# A nanobody interface on the biofilm/acid-resistance regulator AriR

The target was the biofilm/acid-resistance regulator AriR from Enterobacteriaceae.

Target sequence: MLEDTTIHNAITDKALSSYFRSSGNLLEEESAVLGQAVTNLMLSGDNVNNKNIILSLIHSLETTSDILKADVIRKTLEIVLRYTADDM

Starting nanobody, with residues numbered sequentially along the chain shown: QVQLVESGGGSVQPGGSLRLSCVVSGYTSGIALTGWFRQVPGKGLEWVSGISRRRGRTYYADSVKGRFTISQDNAKNTVYLQMNSLKPEDTAMYYCAALTDDDDDDGPPFYWGKGTQVTVSS

In silico complex, binder last:
Amino acid sequence: MLEDTTIHNAITDKALSSYFRSSGNLLEEESAVLGQAVTNLMLSGDNVNNKNIILSLIHSLETTSDILKADVIRKTLEIVLRYTADDM
Amino acid sequence: QVQLVESGGGSVQPGGSLRLSCVVSGYTSGIALTGWFRQVPGKGLEWVSGISRRRGRTYYADSVKGRFTISQDNAKNTVYLQMNSLKPEDTAMYYCAALTDDDDDDGPPFYWGKGTQVTVSS
């Protein structure tokens, strides 16, 4: 954390990072969800790649009971999946 | 360690329907997400839909929401994509893919099938 720059610099997929960084306020909640997933991976010592981000988001979605949070997590996951096709 | 076999592709007129199937074998207990990607010749892969294995949460690209439905039958290790209201823009090779929850970060994120062709034309 500290700065959004630290979180975005940790993300291996630079196109994904650039998309969220350039979206401004349109994806504010989704960027917060992504930032938390990235932070959790960094604290665990895991690679911050799209596979691990997807796994983290699935876990969060499957454990949350808040409908509004679940919707934000789902939208965040759908964006990451879109960019993951390019890593294939 | 995971093998995927797609079936159910074919040719239909606009507005028609198809159901794709993906039979998954091998290390199926480690699968976290199964889904579908598609590719038009000369273009990159486009993610279409996914379903989480344990809780069956579904995910869709904006271009297919409301028209496609993903589902799974874990007893049969099969994932389905019901495609309704098909448009010519849906013409593509459709690939089933699976993401596993393992500690190997060196490989690509997904295991892939060989694909099944869907053609929507008048």

No laboratory measurements entered this work; the structures and the binding effects described were all computed.

## CDR3 and the neighboring CDR2 loop

The first mutant carried Leu99Pro in CDR3. In the starting design, which served as the first baseline, Leu99 lay against Lys51, Ile54 and Leu55 of the target. The model output for Leu99Pro was strongly impaired binding, so the baseline was kept. No reliable placement was obtained for Pro99, and its contacts therefore cannot be described. Proline's smaller, more rigid side chain probably could not replace leucine in this largely nonpolar contact.

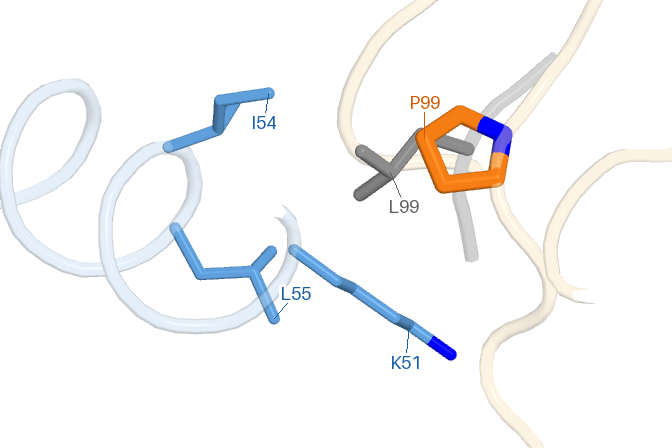
Close-up of Leu99Pro laid onto the earlier design's pose, with the old side chain in gray, the new one in orange and target residues Lys51, Ile54 and Leu55 in blue. The close-ups each come from a single predicted structure, whose polar contacts are dashed; the text goes by what most predictions agree on, which may be fewer bonds.

The next mutant carried Arg57Asp in CDR2, where Arg57 made only slight contact with the target's Leu61 and Glu62. Taken alone, this mutation was predicted to bind the target far more tightly than the baseline, and it was carried forward. Asp57 rested against Leu61 but sat near the like-charged Glu62. Elsewhere, the binder's Trp47 reached Arg82, Arg55 hydrogen-bonded to the backbone of Leu61, and Tyr59 touched Glu78, while Ser52 lost its hydrogen bond to Glu62. Charge at Glu62 does not explain the gain; the rearranged neighbors may have contributed.

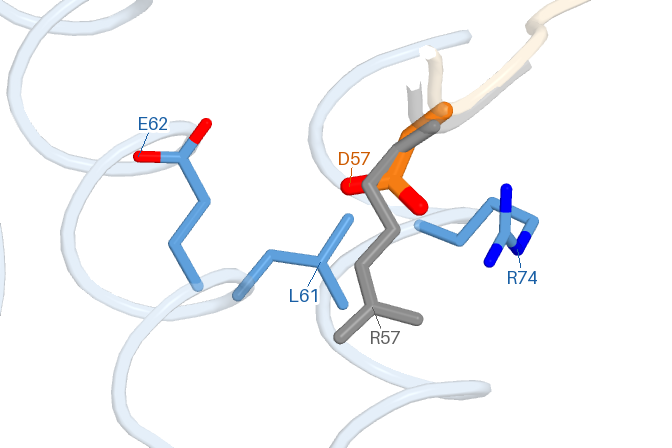
Close-up of Arg57Asp with target residues Leu61, Glu62 and Arg74.

Phe110Tyr came next, in CDR3. Phe110 touched Thr84 of the target in the new baseline. Relative to that baseline, predicted binding plainly deteriorated, and the mutation was not retained. Tyr110 still touched Thr84, and the binder's Phe37 gained contact with the same residue. The contacts thus do not account for the loss, although the added polar hydroxyl may have been unwelcome.

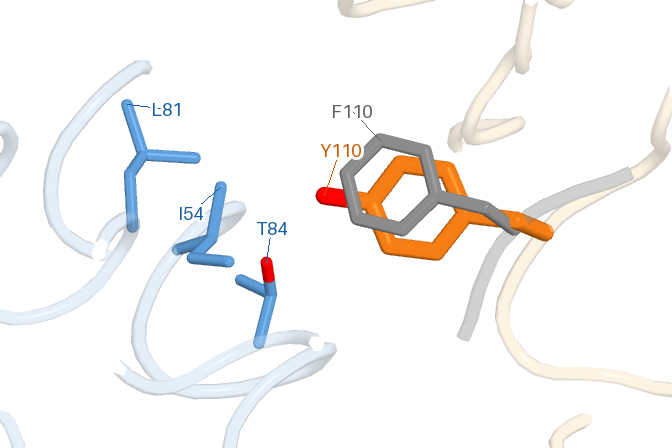
Close-up of Phe110Tyr with target residues Ile54, Leu81 and Thr84.

Leu99Tyr returned to the leucine that contacted Lys51, Ile54 and Leu55. Placed in the baseline, it shifted predicted binding strongly in the unfavorable direction, and the baseline stood. Tyr99 kept Lys51 and Ile54 but exchanged Leu55 for Leu81, and the binder's Asp57 moved away from Glu62. The larger, more polar side chain was probably a poorer match for the site than leucine.

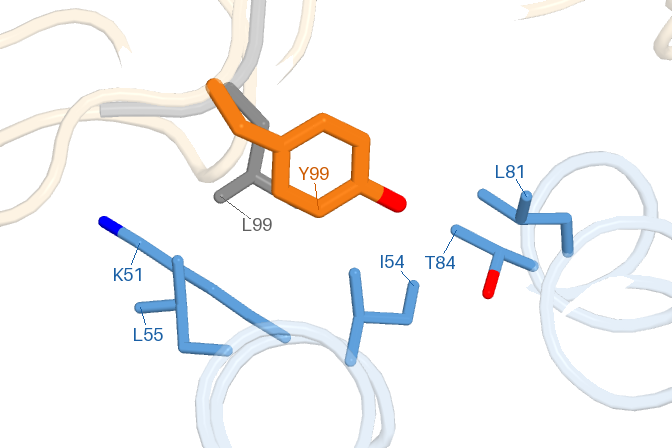
Close-up of Leu99Tyr with target residues Lys51, Ile54, Leu55, Leu81 and Thr84.

In Asp102Glu, the original CDR3 aspartate formed a salt bridge with the target's Lys51. The mutant was likely on par with the baseline in computed binding, and the baseline was left unchanged. Glu102 made only slight contact with Lys51, and the neighboring Asp101 lost Leu55. Since the negative charge was preserved, the close salt bridge itself probably added little.

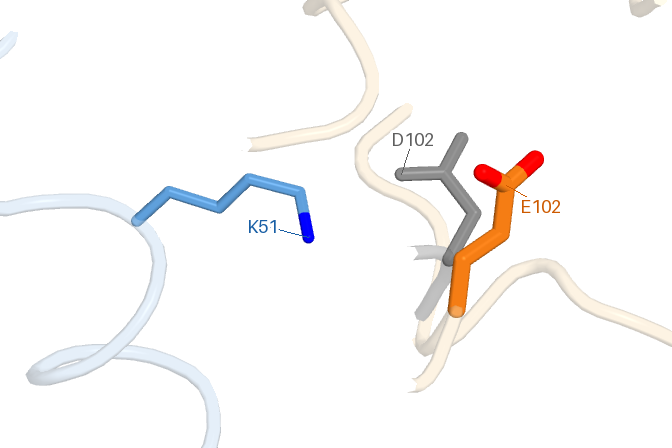
Close-up of Asp102Glu with target residue Lys51.

## CDR1, CDR3 and the middle of CDR2

A double mutant combined Leu33Arg in CDR1 with Phe110Leu in CDR3. Leu33 lay against Ile58 and Leu81 of the target, and Phe110 against Thr84. The model output for the pair was severely impaired binding, and neither mutation was retained. Neither new side chain could be placed reliably. A charged arginine beside Ile58 and Leu81 is a plausible cause, but the pair does not separate its effect from that of Leu110.

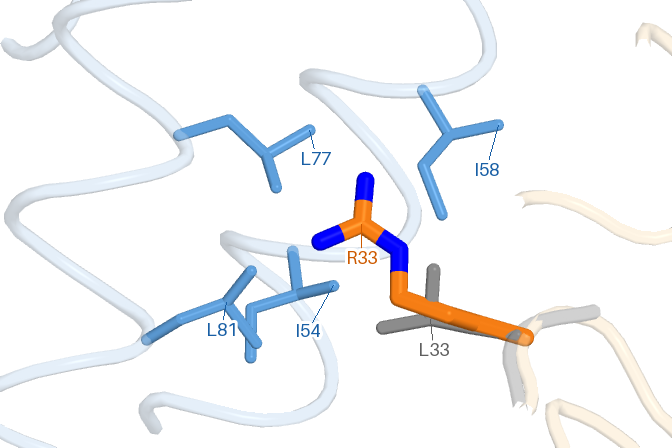
Close-up of Leu33Arg laid onto the earlier design's pose, with target residues Ile54, Ile58, Leu77 and Leu81.

Tyr59His and Asp102Tyr were then combined. In CDR2, Tyr59 contacted the target's Leu61, Arg74, Leu77, Glu78 and Leu81; in CDR3, Asp102 held its salt bridge with Lys51. Taken together, the mutations were predicted to bind the target far less tightly than the baseline, which was kept. His59 retained Arg74, Leu77 and Glu78 but lost both leucines at 61 and 81. Tyr102 made a hydrogen bond to Lys51 through its own backbone, Asp101 lost Leu55, and Asp57 moved away from Glu62. The smaller, more polar histidine may have weakened the nonpolar contact, though Tyr102 could also have contributed.

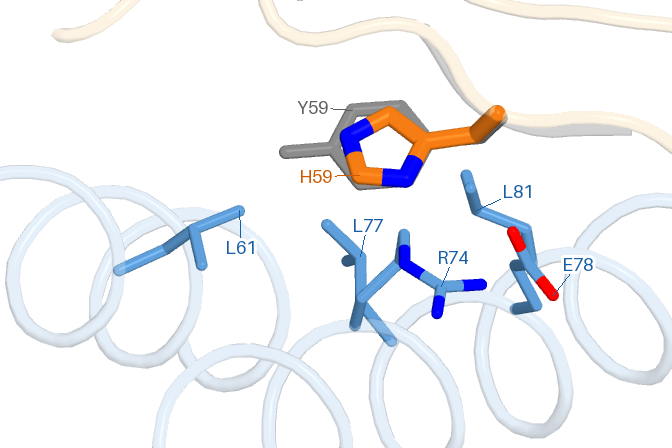
Close-up of Tyr59His with target residues Leu61, Arg74, Leu77, Glu78 and Leu81.

Tyr59Asn tested the same CDR2 position alone, replacing the tyrosine that touched Leu61, Arg74, Leu77, Glu78 and Leu81. Relative to the baseline, predicted binding deteriorated greatly, and the mutation was dropped. Asn59 had no dependable modelled position. Its small, polar side chain was probably a poor substitute beside the target's leucines.

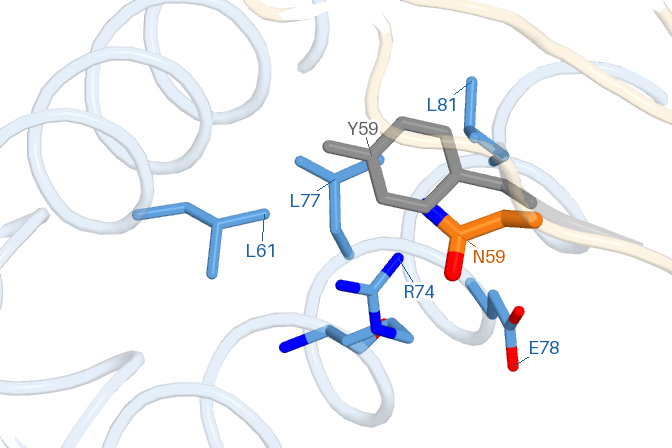
Close-up of Tyr59Asn laid onto the earlier design's pose, with target residues Leu61, Arg74, Leu77, Glu78 and Leu81.

Ser52Tyr altered another CDR2 residue, a serine in only slight contact with the target's Glu62. When placed in the baseline, it shifted predicted binding far in the unfavorable direction, and serine was kept. Tyr52 reached Ile58, but Asp57 lost Leu61 and its proximity to Glu62, and the backbone hydrogen bond from the binder's Tyr60 to Glu78 disappeared. The new contact probably did not compensate for this disturbance nearby.

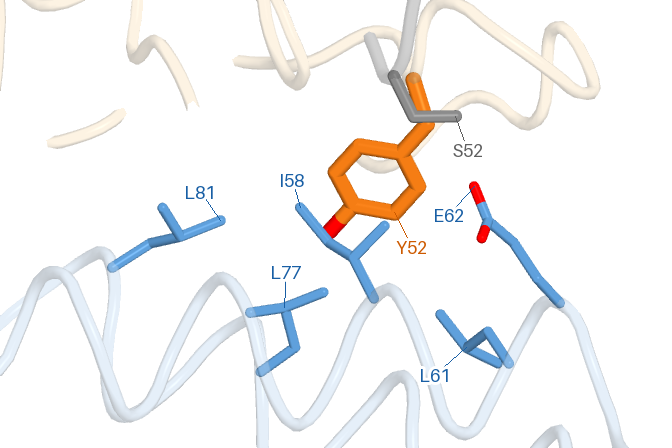
Close-up of Ser52Tyr with target residues Ile58, Leu61, Glu62, Leu77 and Leu81.

## Leu99, residue 59 and the CDR1 contact

Leu99Val shortened the CDR3 side chain that touched Lys51, Ile54 and Leu55. The mutant was likely a looser binder than the baseline by a plain predicted margin, and leucine was retained. Val99 kept only Leu55. It remained nonpolar, so its smaller size is the likeliest reason for the loss.

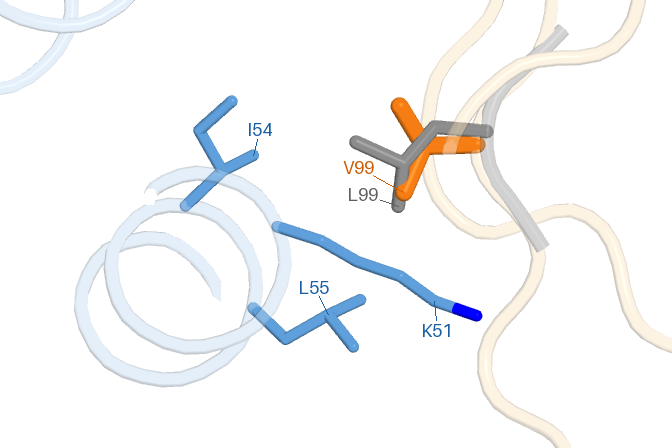
Close-up of Leu99Val with target residues Lys51, Ile54 and Leu55.

Tyr59Val replaced the CDR2 tyrosine in contact with Leu61, Arg74, Leu77, Glu78 and Leu81. The model output was plainly improved binding, and Val59 joined Asp57 in the baseline. Val59 kept Arg74, Leu77 and Glu78 but not the other two residues; Asp57 was no longer near Glu62, and Phe110 lost Thr84. The improvement therefore did not come from wider contact. A compact, wholly nonpolar side chain probably suited this site.

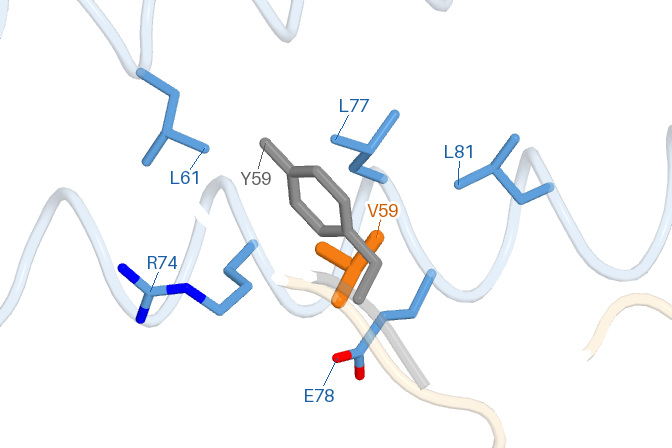
Close-up of Tyr59Val with target residues Leu61, Arg74, Leu77, Glu78 and Leu81.

Leu33Arg was next combined with Phe110Met. Leu33 still touched Ile58 and Leu81 of the target, whereas Phe110 now touched Met88. Taken together, the mutations were predicted to bind the target far less tightly than the baseline, and both were discarded. Neither replacement had a trustworthy position. Arginine's charge in nonpolar surroundings again offers a likely reason, but Met110 was not tested separately.

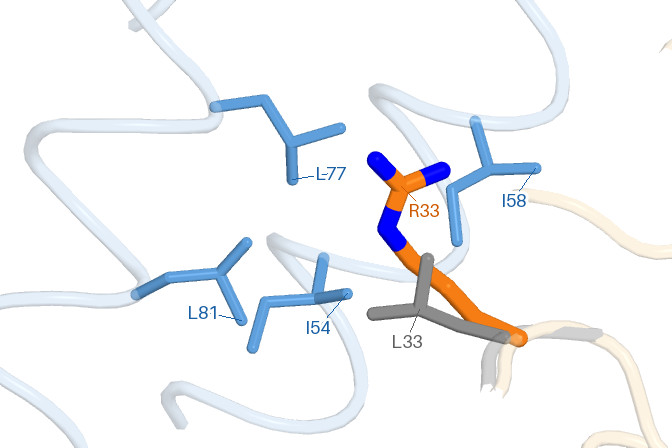
Close-up of Leu33Arg laid onto the earlier design's pose, with target residues Ile54, Ile58, Leu77 and Leu81.

## CDR2 and CDR3 across the target's helices

Ser52Thr enlarged the CDR2 serine, which had slight contact with the target's Ile58 and Glu62. Relative to the baseline, predicted binding persisted about unchanged, and the mutation was not adopted. Thr52 lay against Ile58 and hydrogen-bonded to Glu62, while the binder's Arg54 gained a side-chain hydrogen bond to the backbone of Glu62. Why these additions brought no predicted gain is not clear from the contacts.

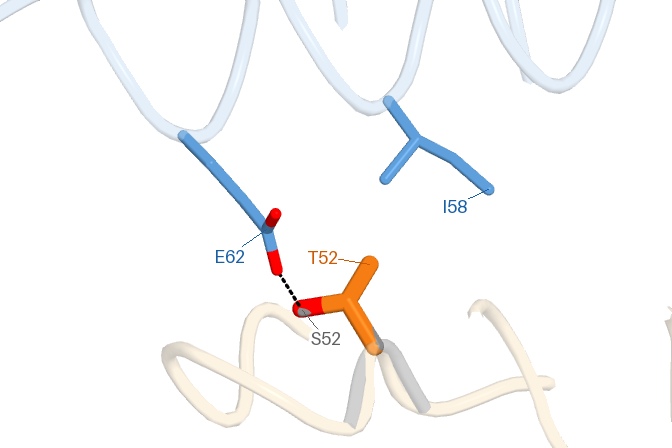
Close-up of Ser52Thr with target residues Ile58 and Glu62.

Leu99Tyr and Thr100Gln were paired in CDR3. Leu99 contacted Lys51, Ile54 and Leu55, and Thr100 lightly met Lys51 and Leu55. Placed in the baseline, the pair shifted predicted binding strongly in the unfavorable direction and was rejected. Tyr99 touched Lys51, Ile54 and Leu81, Gln100 still made only slight contact, and the binder lost both the Trp47 contact with Arg82 and the Asp102 salt bridge with Lys51. Tyr99 alone had fared similarly on an earlier baseline, so it was probably a major cause; the effect of Gln100 remains unresolved.

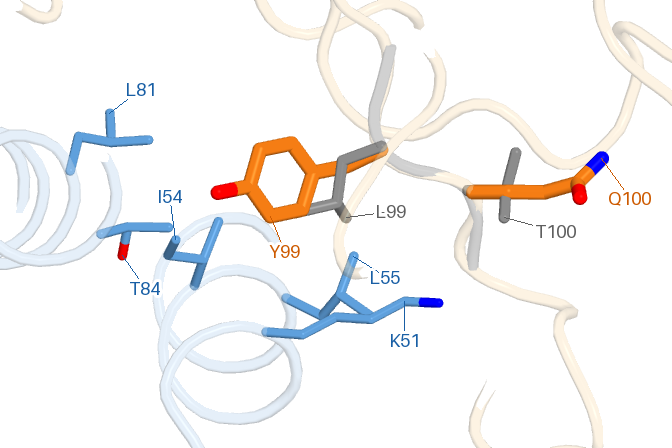
Close-up of Leu99Tyr and Thr100Gln with target residues Lys51, Ile54, Leu55, Leu81 and Thr84.

Ser52Phe again changed the serine lightly touching Ile58 and Glu62. The mutant was likely on par with the baseline in predicted binding, and serine stayed. Phe52 reached Ile58, Leu61 and Leu77. Arg55 gained Leu61 but came near the like-charged Arg74 and lost its hydrogen bond to the backbone of Glu62; Asp57 gained Arg74, Leu33 lost Ile58, and Val59 lost Leu77. The new nonpolar contacts were probably offset by these losses.

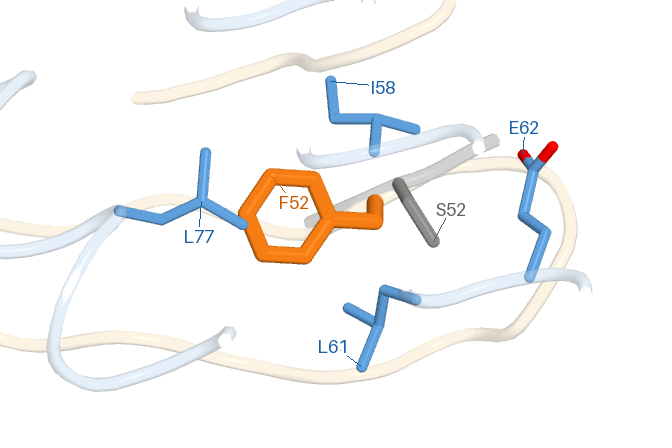
Close-up of Ser52Phe with target residues Ile58, Leu61, Glu62 and Leu77.

Ser52Thr was then combined with Pro109Asp in CDR3. Ser52 slightly contacted Ile58 and Glu62 of the target, and Pro109 slightly contacted Lys51 and Met88. The model output for the pair was plainly improved binding, and both mutations entered the baseline. Thr52 lay against Ile58, and Asp109 formed a salt bridge with Lys51. Because Thr52 alone had made little difference, this opposite-charge pairing probably supplied much of the gain, although Asp109 was never tested alone.

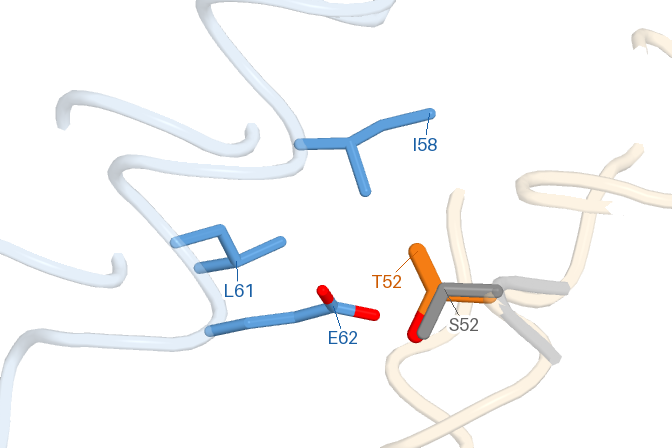
Close-up of Ser52Thr with target residues Ile58, Leu61 and Glu62.

Arg55Glu and Val59Gln were combined in CDR2. Arg55 contacted Glu62 and made side-chain hydrogen bonds to the backbone of Leu61, Glu62 and Thr64; Val59 touched Arg74, Leu77 and Glu78. Taken together, the mutations were predicted to bind the target far less tightly than the baseline, and neither was kept. Neither new residue could be positioned with confidence. Reversed charge beside Glu62 and a polar group beside Leu77 are both plausible causes, but their shares cannot be separated.

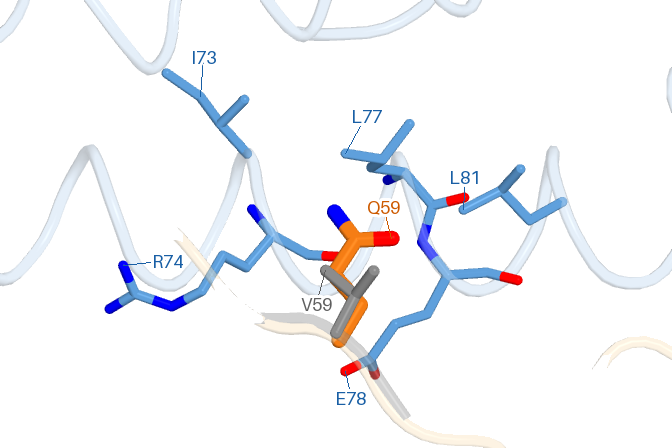
Close-up of Val59Gln laid onto the earlier design's pose, with target residues Ile73, Arg74, Leu77, Glu78 and Leu81.

## The assembled interface

The best design overall carried Ser52Thr, Arg57Asp, Tyr59Val and Pro109Asp, and its predicted binding was far better than that of the starting nanobody. In its confidently modelled interface, Asp57 formed a salt bridge with the target's Arg74, and Asp109 formed one with Lys51.

Final nanobody sequence: QVQLVESGGGSVQPGGSLRLSCVVSGYTSGIALTGWFRQVPGKGLEWVSGITRRRGDTVYADSVKGRFTISQDNAKNTVYLQMNSLKPEDTAMYYCAALTDDDDDDGPDFYWGKGTQVTVSS

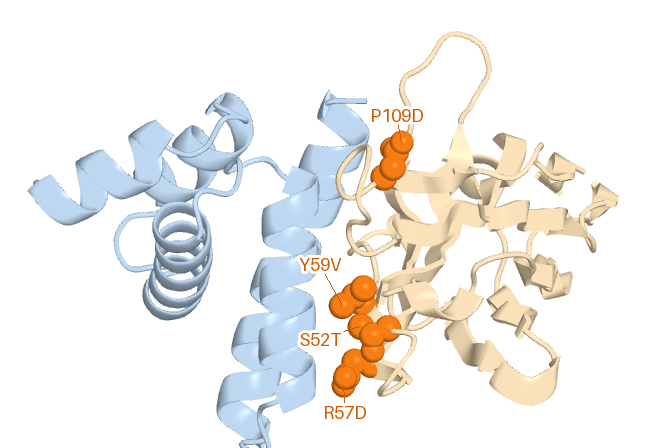
The whole final complex, with the target in pale blue, the binder in pale orange and the side chains that differ from the start as orange spheres.

## What this target wants from a binder

The predictions favored a nonpolar core flanked by well-placed charges. Position 99 called for leucine against Lys51, Ile54 and Leu55: valine, tyrosine and proline all fared worse. Position 59 favored valine near Arg74, Leu77 and Glu78. Tyrosine was serviceable there, asparagine was poor, and histidine and glutamine appeared only in failed pairs. Leucine at 33 and phenylalanine at 110 were worth keeping. Tyrosine at 110 was predicted to be weaker, while the evidence against arginine at 33, and against leucine or methionine at 110, came only from combinations.

Among the charged positions, aspartate was favored at 57 and probably at 109, where it could pair with Lys51. Position 102 accepted either aspartate or glutamate. Arginine at 55 was best retained beside Glu62, although its replacement was tested only alongside another mutation. Position 52 tolerated serine, threonine or phenylalanine, but tyrosine was unfavorable on the earlier baseline, so size alone was not a reliable guide. The predictions advise against placing polar groups among the target's leucines, and against counting new contacts as gains without checking what neighboring residues lose.